The surface this antibody covered is mostly loop, with a short piece of helix at one edge. It belongs to a BspA-like surface antigen from Brachyspira and is largely polar, rich in asparagine, serine and threonine, with a few charged side chains among them.

The target sequence: MEGISALTTVLLPPIQQITAGFFKDCTSLVNVKIPSSIIKINDNSFENCTSLKNIEYLGTSPNALTASPFTSVSPTDLYLPNAASNPNDNRWDNFLGVSWTSIHYGNSITY

The starting antibody, an Fv made of heavy and light variable domains: VH: QVQLVESGAEVKKPGSSVKVSCKASGGNLLRYIISWVRQAPGRGLEWMGRFNAGNGKTNYAQNFPGRVTITADKSTSTVYMELRSLTSDDTAVYYCAREGHGLAFGVWGQGTMVTVSS VL: AIRMTQSPSTLSASVGDRVTITCRASQTIEDDLAWYQQKPGKAPKLLIYDATNLQSGVPSRFSGSGSGTEFTLTISSLQPDDFATYYCQQFLFSGQYTFGQGTRLEIK

Co-folded model of the target and the binder:
């Protein structure tokens, strides 16, 4: 997937990890859907994904995946179709090491 | 490695306020969630509040009703904590900390000593 | 607010000892618990997040266990660098972080 400039949306199959450089230089990539099966994302997986904005995660717990893959990019919108808002629980606020501008509980990315 | 750098020690009179700053040594602190924690001499850790730069929301500890304000300056990538109506019980070291995995505080400032005395 | 109670308050031990520190929550916090080490004059250092996960760069002699209301920090073979104060912490209800009162680990 590295360097594919026309790729805008990725719907990952039920794999367990995203390896180093997997999406490196995907400069048009905007949307990524992450299955609940993912347990590891390499810090360099999204290097130079300068258009990255929307992350959808199919898991139900922010503690199921402890990764910080967005060290060089700043997505803003987190979609959690299988999670509900809880004003007494801030655990999604820092999911994947990003302070999200918007968290869309119970919603999927609209394509 | 990112380090958090706080403003220098302060001596304050009762009834005044103090404003402590926090910056990252590299990168943009405002892409993270920042908490403030204090520790009086010989005492334990006490959370004061958090600021989420992503959405602009704040949460304040119930133990400081109306006394704490956390703000940020985007142009300087600086987070500030202001504590008002100081008493001698507010003499403490004040830390900023960056939230990481599990909302745990993975990166801390060096601490700012604030002494409140007449 | 959730109260976090640590035991013991002070612990004396020798280099090489196995040390256990307990933290108890007044109600369930699932696995939402962190452990910190603090030496005099220094900022706290994160050891464990989410009850059992070792922070990067922390020696493997440290481990965490527990869930719900009772949590344990274990040091399998105490080193000279480990004499410090230890704090547990939770963040679950109303966005209120709560620290335990601390456990001071002293050289025997």
């Amino acid at each position: 997937m590295e360097g594919i400039s026309a790729l805008t949306t990725v719907l990952l199959p039920p794999i367990q990890q995203i390896t180093a450089g997997f999406f490196k230089d995907c400069t048009s990539l905007v949307n990524v859907k992450i299955p609940s099966s993912i347990i590891k994302i390499n810090d360099n997986s999204f290097e130079n994904c300068t258009s990255l904005k929307n992350i959808e995660y199919l898991g139900t717990s922010p503690n199921a995946l402890t990764a910080s893959p967005f060290t060089s990019v700043s997505p803003t919108d987190l979609y959690l179709p299988n999670a509900a808002s809880n004003p007494n629980d801030n655990r999604w606020d820092n999911f994947l090491g990003v302070s999200w501008t918007s968290i869309h509980y119970g919603n999927s990315i609209t394509y | 490695q990112v380090q958090l750098v706080e403003s220098g020690a302060e001596v304050k009179k009762p009834g005044s306020s103090v404003k402590v700053s926090c910056k990252a040594s590299g990168g943009n602190l405002l892409r993270y969630i920042i908490s403030w924690v204090r520790q009086a001499p010989g005492r334990g850790l006490e959370w004061m509040g958090r600021f989420n730069a992503g959405n602009g929301k704040t949460n304040y500890a119930q133990n400081f009703p109306g006394r704490v304000t956390i703000t940020a300056d985007k142009s300087t990538s600086t987070v500030y904590m202001e504590l008002r109506s100081l008493t001698s019980d507010d003499t403490a070291v004040y830390y900023c900390a960056r939230e990481g995995h599990g909302l745990a505080f993975g990166v801390w400032g060096q601490g700012t000593m604030v002494t409140v005395s007449s | 607010a959730i109260r976090m109670t640590q035991s013991p308050s002070t612990l004396s031990a020798s280099v090489g000892d196995r040390v256990t520190i307990t933290c108890r929550a007044s109600q369930t916090i699932e696995d939402d618990l962190a452990w910190y080490q603090q030496k005099p004059g220094k900022a706290p250092k994160l050891l464990i997040y989410d009850a059992t996960n070792l922070q990067s760069g922390v020696p493997s002699r440290f481990s965490g266990s527990g869930s719900g209301t009772e949590f344990t920090l274990t040091i399998s073979s105490l080193q000279p660098d480990d004499f410090a104060t230890y704090y547990c912490q939770q963040f679950l209800f109303s966005g209120q972080y709560t620290f335990g009162q601390g456990t001071r680990l002293e050289i025997k």

Numbering runs sequentially along each chain, with antibody residues labelled heavy or light. Every complex described here was modelled, so structures and binding outcomes alike are predictions, not measurements.

At the start, the heavy chain reached the target's Thr66 to Val73 region and its Asn90 to Thr101 region, while the light chain met Asn63, Thr66 and the loop from Asn88 to Arg91. Each variant was built on the working design, the best so far, and replaced it only if predicted to bind better.

## Heavy Y32W

With heavy Y32W, the antibody was predicted to grip the target about the same. Heavy Tyr32, in CDR-H1, had only grazed the target's Gly97 and Ser99, and tryptophan still just brushed Ser99. The larger ring apparently found little to use, and tyrosine stayed.

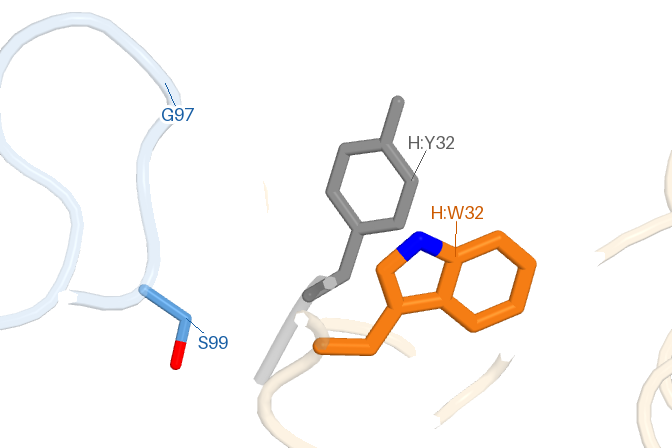
Heavy Y32W near target Gly97 and Ser99, with the old side chain gray, the new one orange and target residues blue. The close-ups each come from a single predicted structure, whose polar contacts are dashed; the text follows the consensus of the predictions, so the two can differ.

## Heavy R31P

The heavy R31P variant's predicted grip was looser than before. Heavy Arg31 had hydrogen-bonded to the target's backbone at Phe70, Thr71 and Val73, while its own backbone bonded to Ser99. The proline version could not be placed reliably and was dropped. Proline restricts the backbone and has no amide hydrogen, which may have disturbed CDR-H1.

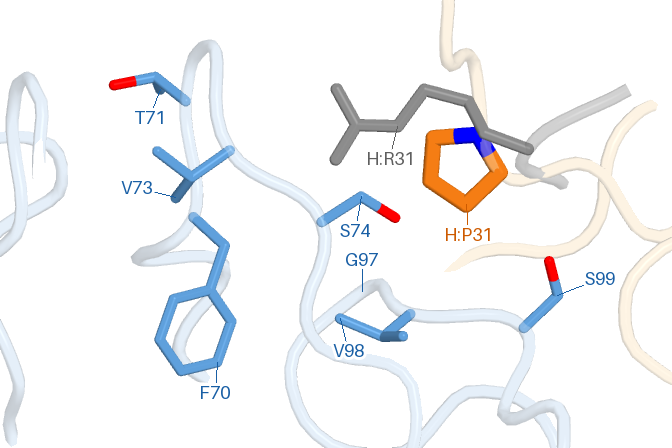
Heavy R31P with target Phe70, Thr71, Val73 and Ser99.

## Heavy R50I

Heavy R50I made the antibody bind far worse in the model. Heavy Arg50, in CDR-H2, had rested against the target's Asn90 and formed a salt bridge with Asp93. With isoleucine, no trustworthy arrangement emerged. A short hydrocarbon cannot pair with a carboxylate, so losing that partnership was the likely cost. Arginine stayed.

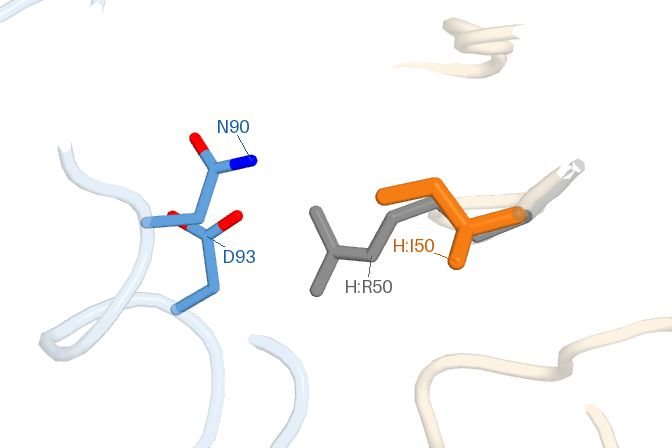
Heavy R50I near target Asn90 and Asp93, with the variant laid onto the earlier design's pose.

## Light L92Q

When light L92Q was introduced, predicted binding was essentially unchanged. Light Leu92, in CDR-L3, had skimmed the target's Asn88, Asp89 and Arg91. Glutamine added a hydrogen bond to Arg91, while light Tyr49 lost its contact with Thr66. An exposed hydrogen bond competes with water and may have been worth little, and the mutation was not kept.

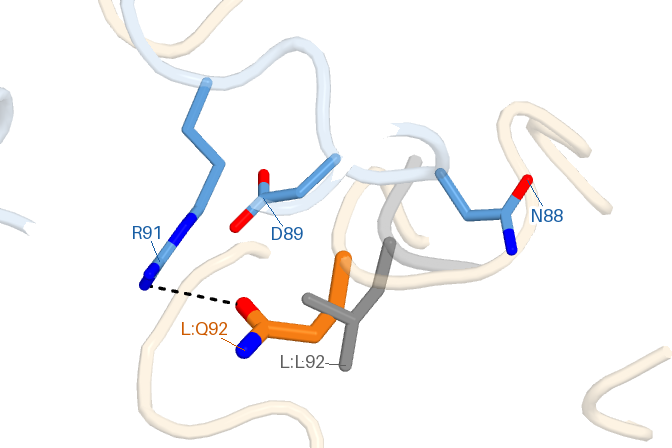
Light L92Q beside target Asn88, Asp89 and Arg91.

## Heavy Y32F + heavy E99S + light L92Y

The variant with heavy Y32F + heavy E99S + light L92Y was predicted to bind more strongly and became the working design. The contacts did not explain why. Heavy Phe32 only brushed the target's Ser99, heavy Ser99 lacked the backbone hydrogen bond that glutamate had made to Asn94, and light Tyr92 had no lasting contact. Removing a negative charge may have helped, but no mutation could be credited alone.

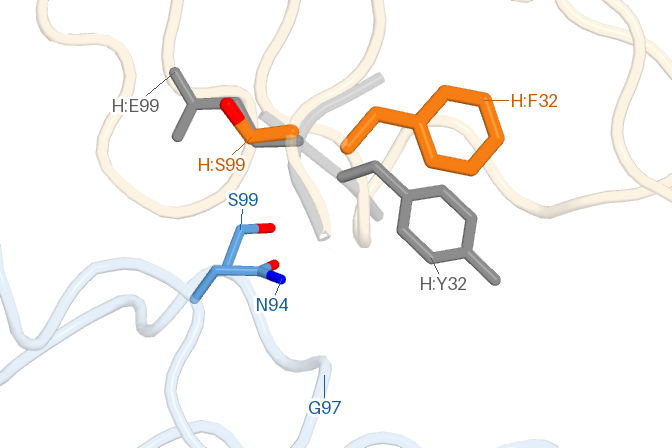
Heavy Y32F and heavy E99S with target Asn94, Gly97 and Ser99.

## Heavy G100D + heavy L103R + light Y97M

With heavy G100D + heavy L103R + light Y97M, the modelled grip was worse, and all three were discarded. Aspartate lost the backbone hydrogen bond from heavy Gly100 to the target's Asn94, and methionine lost light Tyr97's faint touch on Asn90. Heavy Arg103 bonded to Asn63 and the Arg91 backbone, but brought its positive charge close to Arg91's own. Heavy His101 also stopped resting on Thr66 and Ala67. Any of these could have outweighed the new bonds.

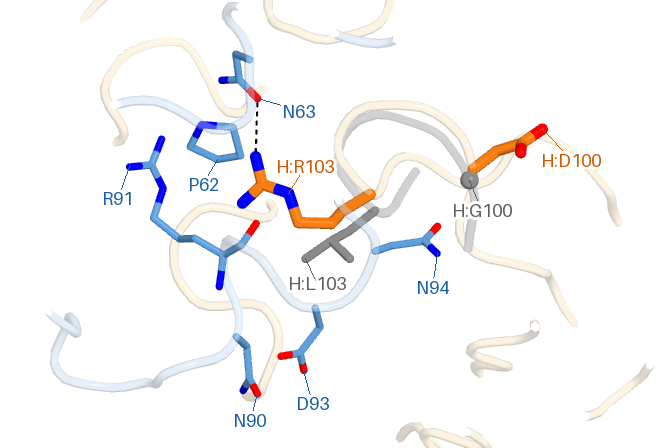
Heavy L103R and heavy G100D with target Asn63, Arg91 and Asn94.

## Light D32W

The light D32W variant's predicted grip was tighter than before, and it was carried forward. In the working design, light Asp32 of CDR-L1 had hydrogen-bonded to the target's Asn63 and formed a salt bridge with Arg91. Tryptophan gave up both and lay against Pro62, Asn63 and Arg91, while heavy His101 gained a hydrogen bond to Ser68. Broad aromatic rings pair well with proline and arginine, and covering this patch probably repaid the lost polar bonds.

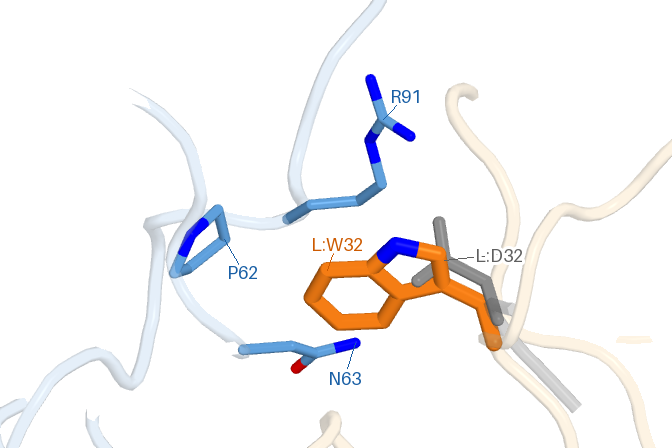
Light D32W with target Pro62, Asn63 and Arg91.

## Heavy L29P

Heavy L29P left the antibody binding no differently in the model. Neither leucine nor proline kept a contact with the target from this CDR-H1 position. Elsewhere, heavy Asn28 gained a hydrogen bond to Ser74, heavy His101 lost its bond to Ser68, and heavy Ile33 left Ser99. The shifts may have cancelled out, and leucine remained.

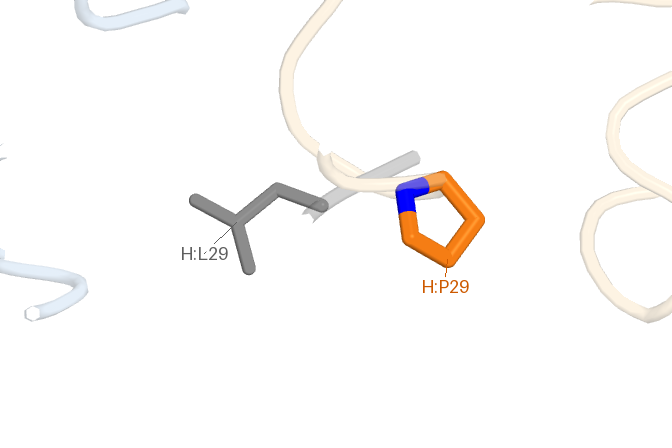
Heavy L29P, with the old binder laid onto the new pose and no target residue close enough to draw.

## Heavy N52F

When heavy N52F was introduced, predicted binding was greatly weakened. Heavy Asn52, in CDR-H2, had made only light contact with the target's Asp93 and Ser99, yet the phenylalanine variant had no dependable binding position. A bulky nonpolar ring probably fitted poorly beside the charged Asp93. Asparagine was retained.

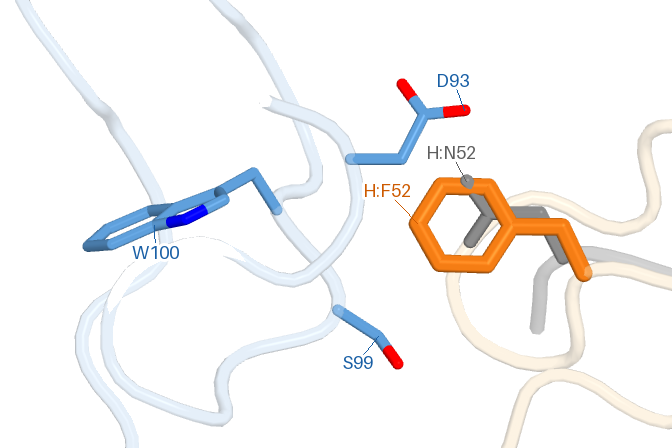
Heavy N52F near target Asp93, Ser99 and Trp100.

## Heavy G54Q

The heavy G54Q variant was predicted to bind far less strongly and was rejected. Heavy Gly54 had made a backbone hydrogen bond to the target's Thr101, which disappeared as glutamine leaned on Ser99. New bonds from heavy Arg31 to Ser74, and from heavy Arg50 and Lys57 to Asn90, did not compensate. Glycine may have allowed a closer approach, or a loop shape, that a side chain prevented.

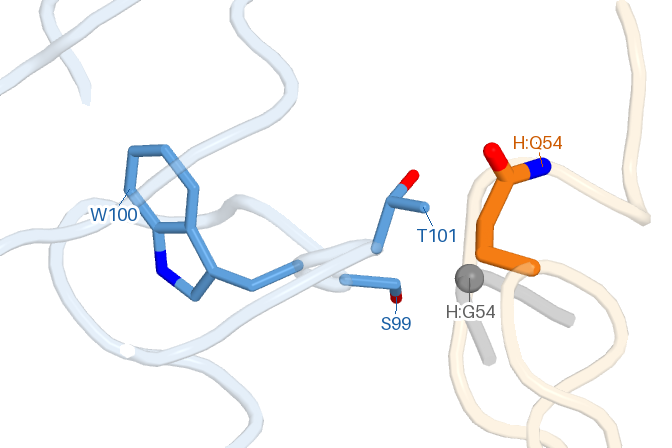
Heavy G54Q with target Ser99, Trp100 and Thr101.

## Light D50T

With light D50T, the antibody was predicted to grip better, and this became the working design. Light Asp50, in CDR-L2, had both touched and hydrogen-bonded to the target's Asn63, whereas threonine only rested against it. Heavy Asn55 gained contact with Thr101 and light Phe93 with Asn86, though light Tyr92 lost a contact it had by then made with Arg91. A neutral side chain costs less to strip of water than a carboxylate, which may explain the gain.

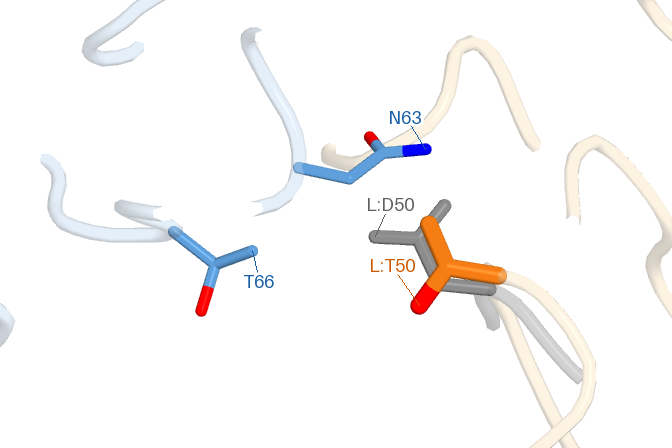
Light D50T beside target Asn63 and Thr66.

## Heavy R31Q

The heavy R31Q variant's predicted grip was no tighter or looser than before. Heavy Arg31's hydrogen bonds to the target's Phe70 and Val73 backbone vanished, but heavy Gln31 and Phe32 made backbone bonds to Ser99. Arginine stayed, although it appeared replaceable. This suggested that proline's earlier penalty came from more than losing the arginine side chain.

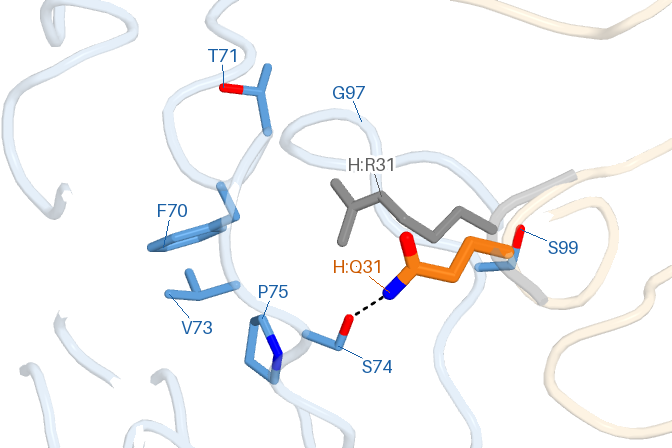
Heavy R31Q with target Phe70, Val73 and Ser99.

## Heavy L103Y + light W32L + light S94F

Heavy L103Y + light W32L + light S94F made the antibody bind far worse in the model, and none was kept. The complex was too uncertain to read new contacts from. Light position 32 lost the ring that had covered the target's Pro62, Asn63 and Arg91, while large rings replaced heavy Leu103 and light Ser94, both close to the Asn88 to Asn94 loop. Lost coverage and crowding were both plausible causes.

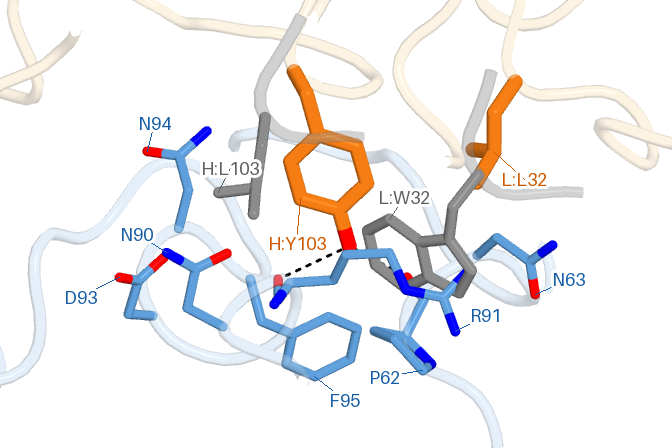
Heavy L103Y and light W32L with target Pro62, Asn63, Asn90 and Arg91.

## Light D31H

When light D31H was introduced, predicted binding was weakened. Light Asp31 had sat against the target's Asn63 and hydrogen-bonded to it, while histidine held no lasting contact. A bond that heavy Asn52 now made to Asp93 was also lost. The compact aspartate, which stayed, probably met the Asn63 amide at a better distance and angle.

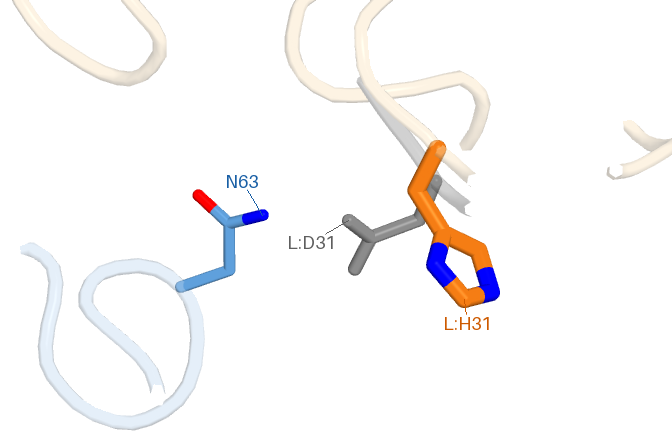
Light D31H near target Asn63.

## Heavy R31G + heavy S99N + light F91W

The variant with heavy R31G + heavy S99N + light F91W was predicted to bind far less strongly and was set aside. Glycine gave up the bonds to the target's Phe70 and Val73, asparagine merely grazed Asn94 as serine had, and tryptophan settled against Asn90. Contacts also disappeared between heavy Asn52 and Asp93, light Phe93 and Asn86, and light Tyr97 and Asn90. The losses were scattered, and no single mutation could be blamed.

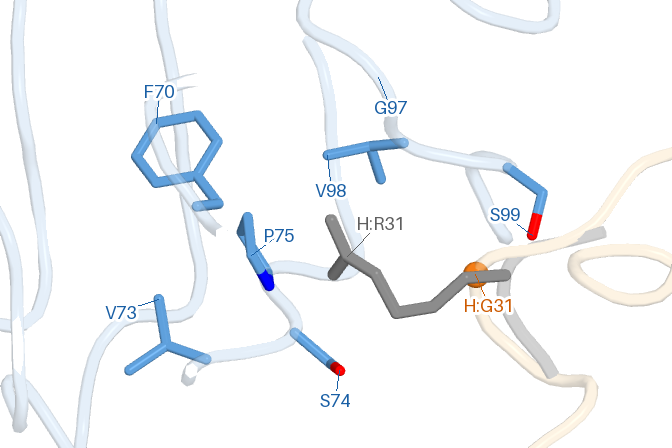
Heavy R31G with target Phe70, Val73 and Ser99.

## Heavy L30T + heavy R50P + light D31N

With heavy L30T + heavy R50P + light D31N, the modelled grip was far worse, and the working design stood. Heavy Thr30 preserved leucine's backbone bond to the target's Ser99, and light Asn31 still bonded to Asn63. Heavy Pro50, however, lost both the Asn90 contact and the Asp93 salt bridge. Given the earlier isoleucine result, it was the leading suspect.

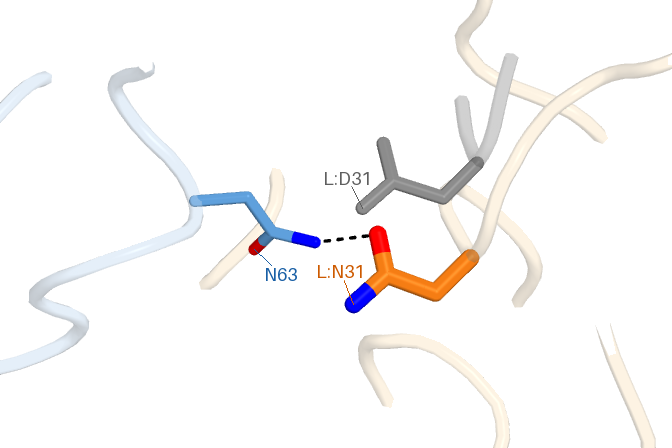
Light D31N beside target Asn63.

## Heavy R31E + heavy G100E + light F93W

The predicted grip of heavy R31E + heavy G100E + light F93W was far looser than before, and the set was dropped. No reliable complex emerged. Glutamate could not donate hydrogen bonds to the target's Phe70 and Val73 backbone as heavy Arg31 had, and at heavy position 100 it may have disturbed glycine's bond to Asn94. Tryptophan also enlarged light Phe93, which had already fitted against Asn86, Asp89 and Arg91. These effects could not be separated.

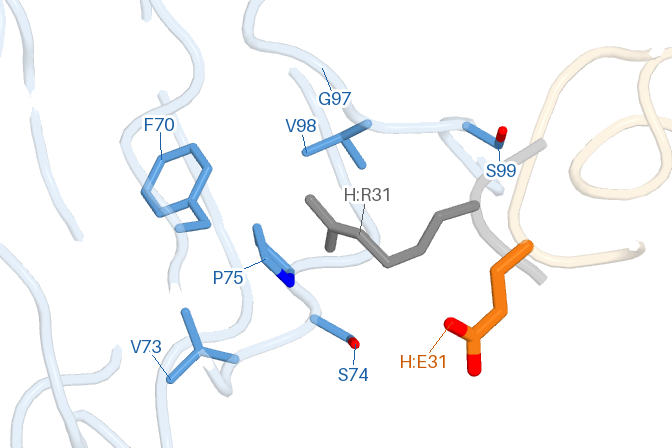
Heavy R31E with target Phe70, Val73 and Ser99.

## Heavy G54A

Heavy G54A made the antibody bind worse in the model, so glycine stayed. Like glutamine, alanine touched the target's Ser99 and lost the backbone bond to Thr101. Heavy Leu30 also lost its bond to Ser99 and heavy Asn55 its contact with Thr101, despite new bonds from heavy Arg50 and Asn59 to Asn90. Even a methyl group seemed too much here.

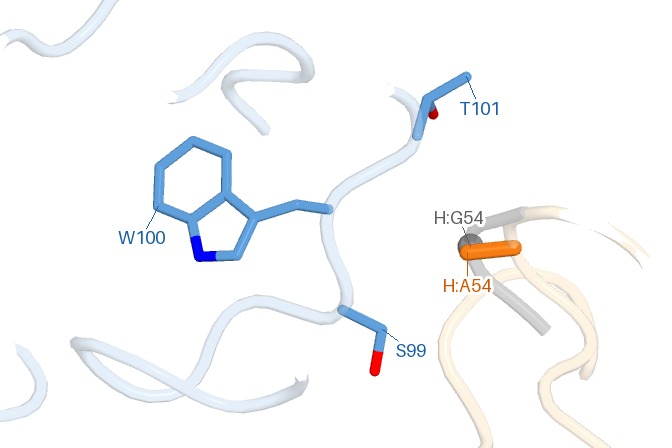
Heavy G54A with target Ser99, Trp100 and Thr101.

## The resulting antibody

The best design carried heavy Y32F + heavy E99S + light D32W + light D50T + light L92Y. It was predicted to bind far better than the starting antibody, with a confidently modelled interface.

Its sequence: VH: QVQLVESGAEVKKPGSSVKVSCKASGGNLLRFIISWVRQAPGRGLEWMGRFNAGNGKTNYAQNFPGRVTITADKSTSTVYMELRSLTSDDTAVYYCARSGHGLAFGVWGQGTMVTVSS VL: AIRMTQSPSTLSASVGDRVTITCRASQTIEDWLAWYQQKPGKAPKLLIYTATNLQSGVPSRFSGSGSGTEFTLTISSLQPDDFATYYCQQFYFSGQYTFGQGTRLEIK

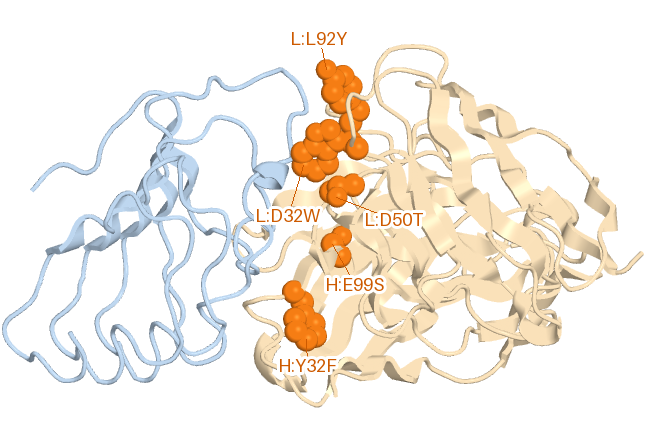
The whole final complex, with the target pale blue, the antibody pale orange and side chains that differ from the start shown as orange spheres.

## What this target wanted

Around the target's Asp93 and Thr101, the predictions favored keeping CDR-H2 intact: a positive heavy Arg50 for the salt bridge, a small polar heavy Asn52 beside it, and glycine at heavy position 54 for the backbone bond. In CDR-H3, heavy Gly100 bonded to Asn94 and heavy His101 held Thr66 to Ser68, though neither was tested alone. Heavy position 31 accepted arginine or glutamine, both long and polar.

Around the target's Pro62, Asn63 and Arg91, the predictions favored a broad aromatic ring at light position 32, a small neutral threonine at light position 50 and a compact hydrogen-bonding partner such as light Asp31. Light Glu30 kept a salt bridge to Arg91, and light Phe93 lay along the same loop.

The predictions argued against removing heavy Arg50, adding bulk at heavy positions 52 or 54, and placing proline at heavy position 31 or histidine at light position 31. Acidic residues at heavy position 100 and larger ones at heavy position 103 also fared poorly, but only in combinations. Even on this polar surface, extra hydrogen bonds did not guarantee better predicted binding, and both single mutations that improved it traded an aspartate's polar bonds for an uncharged side chain resting against the target.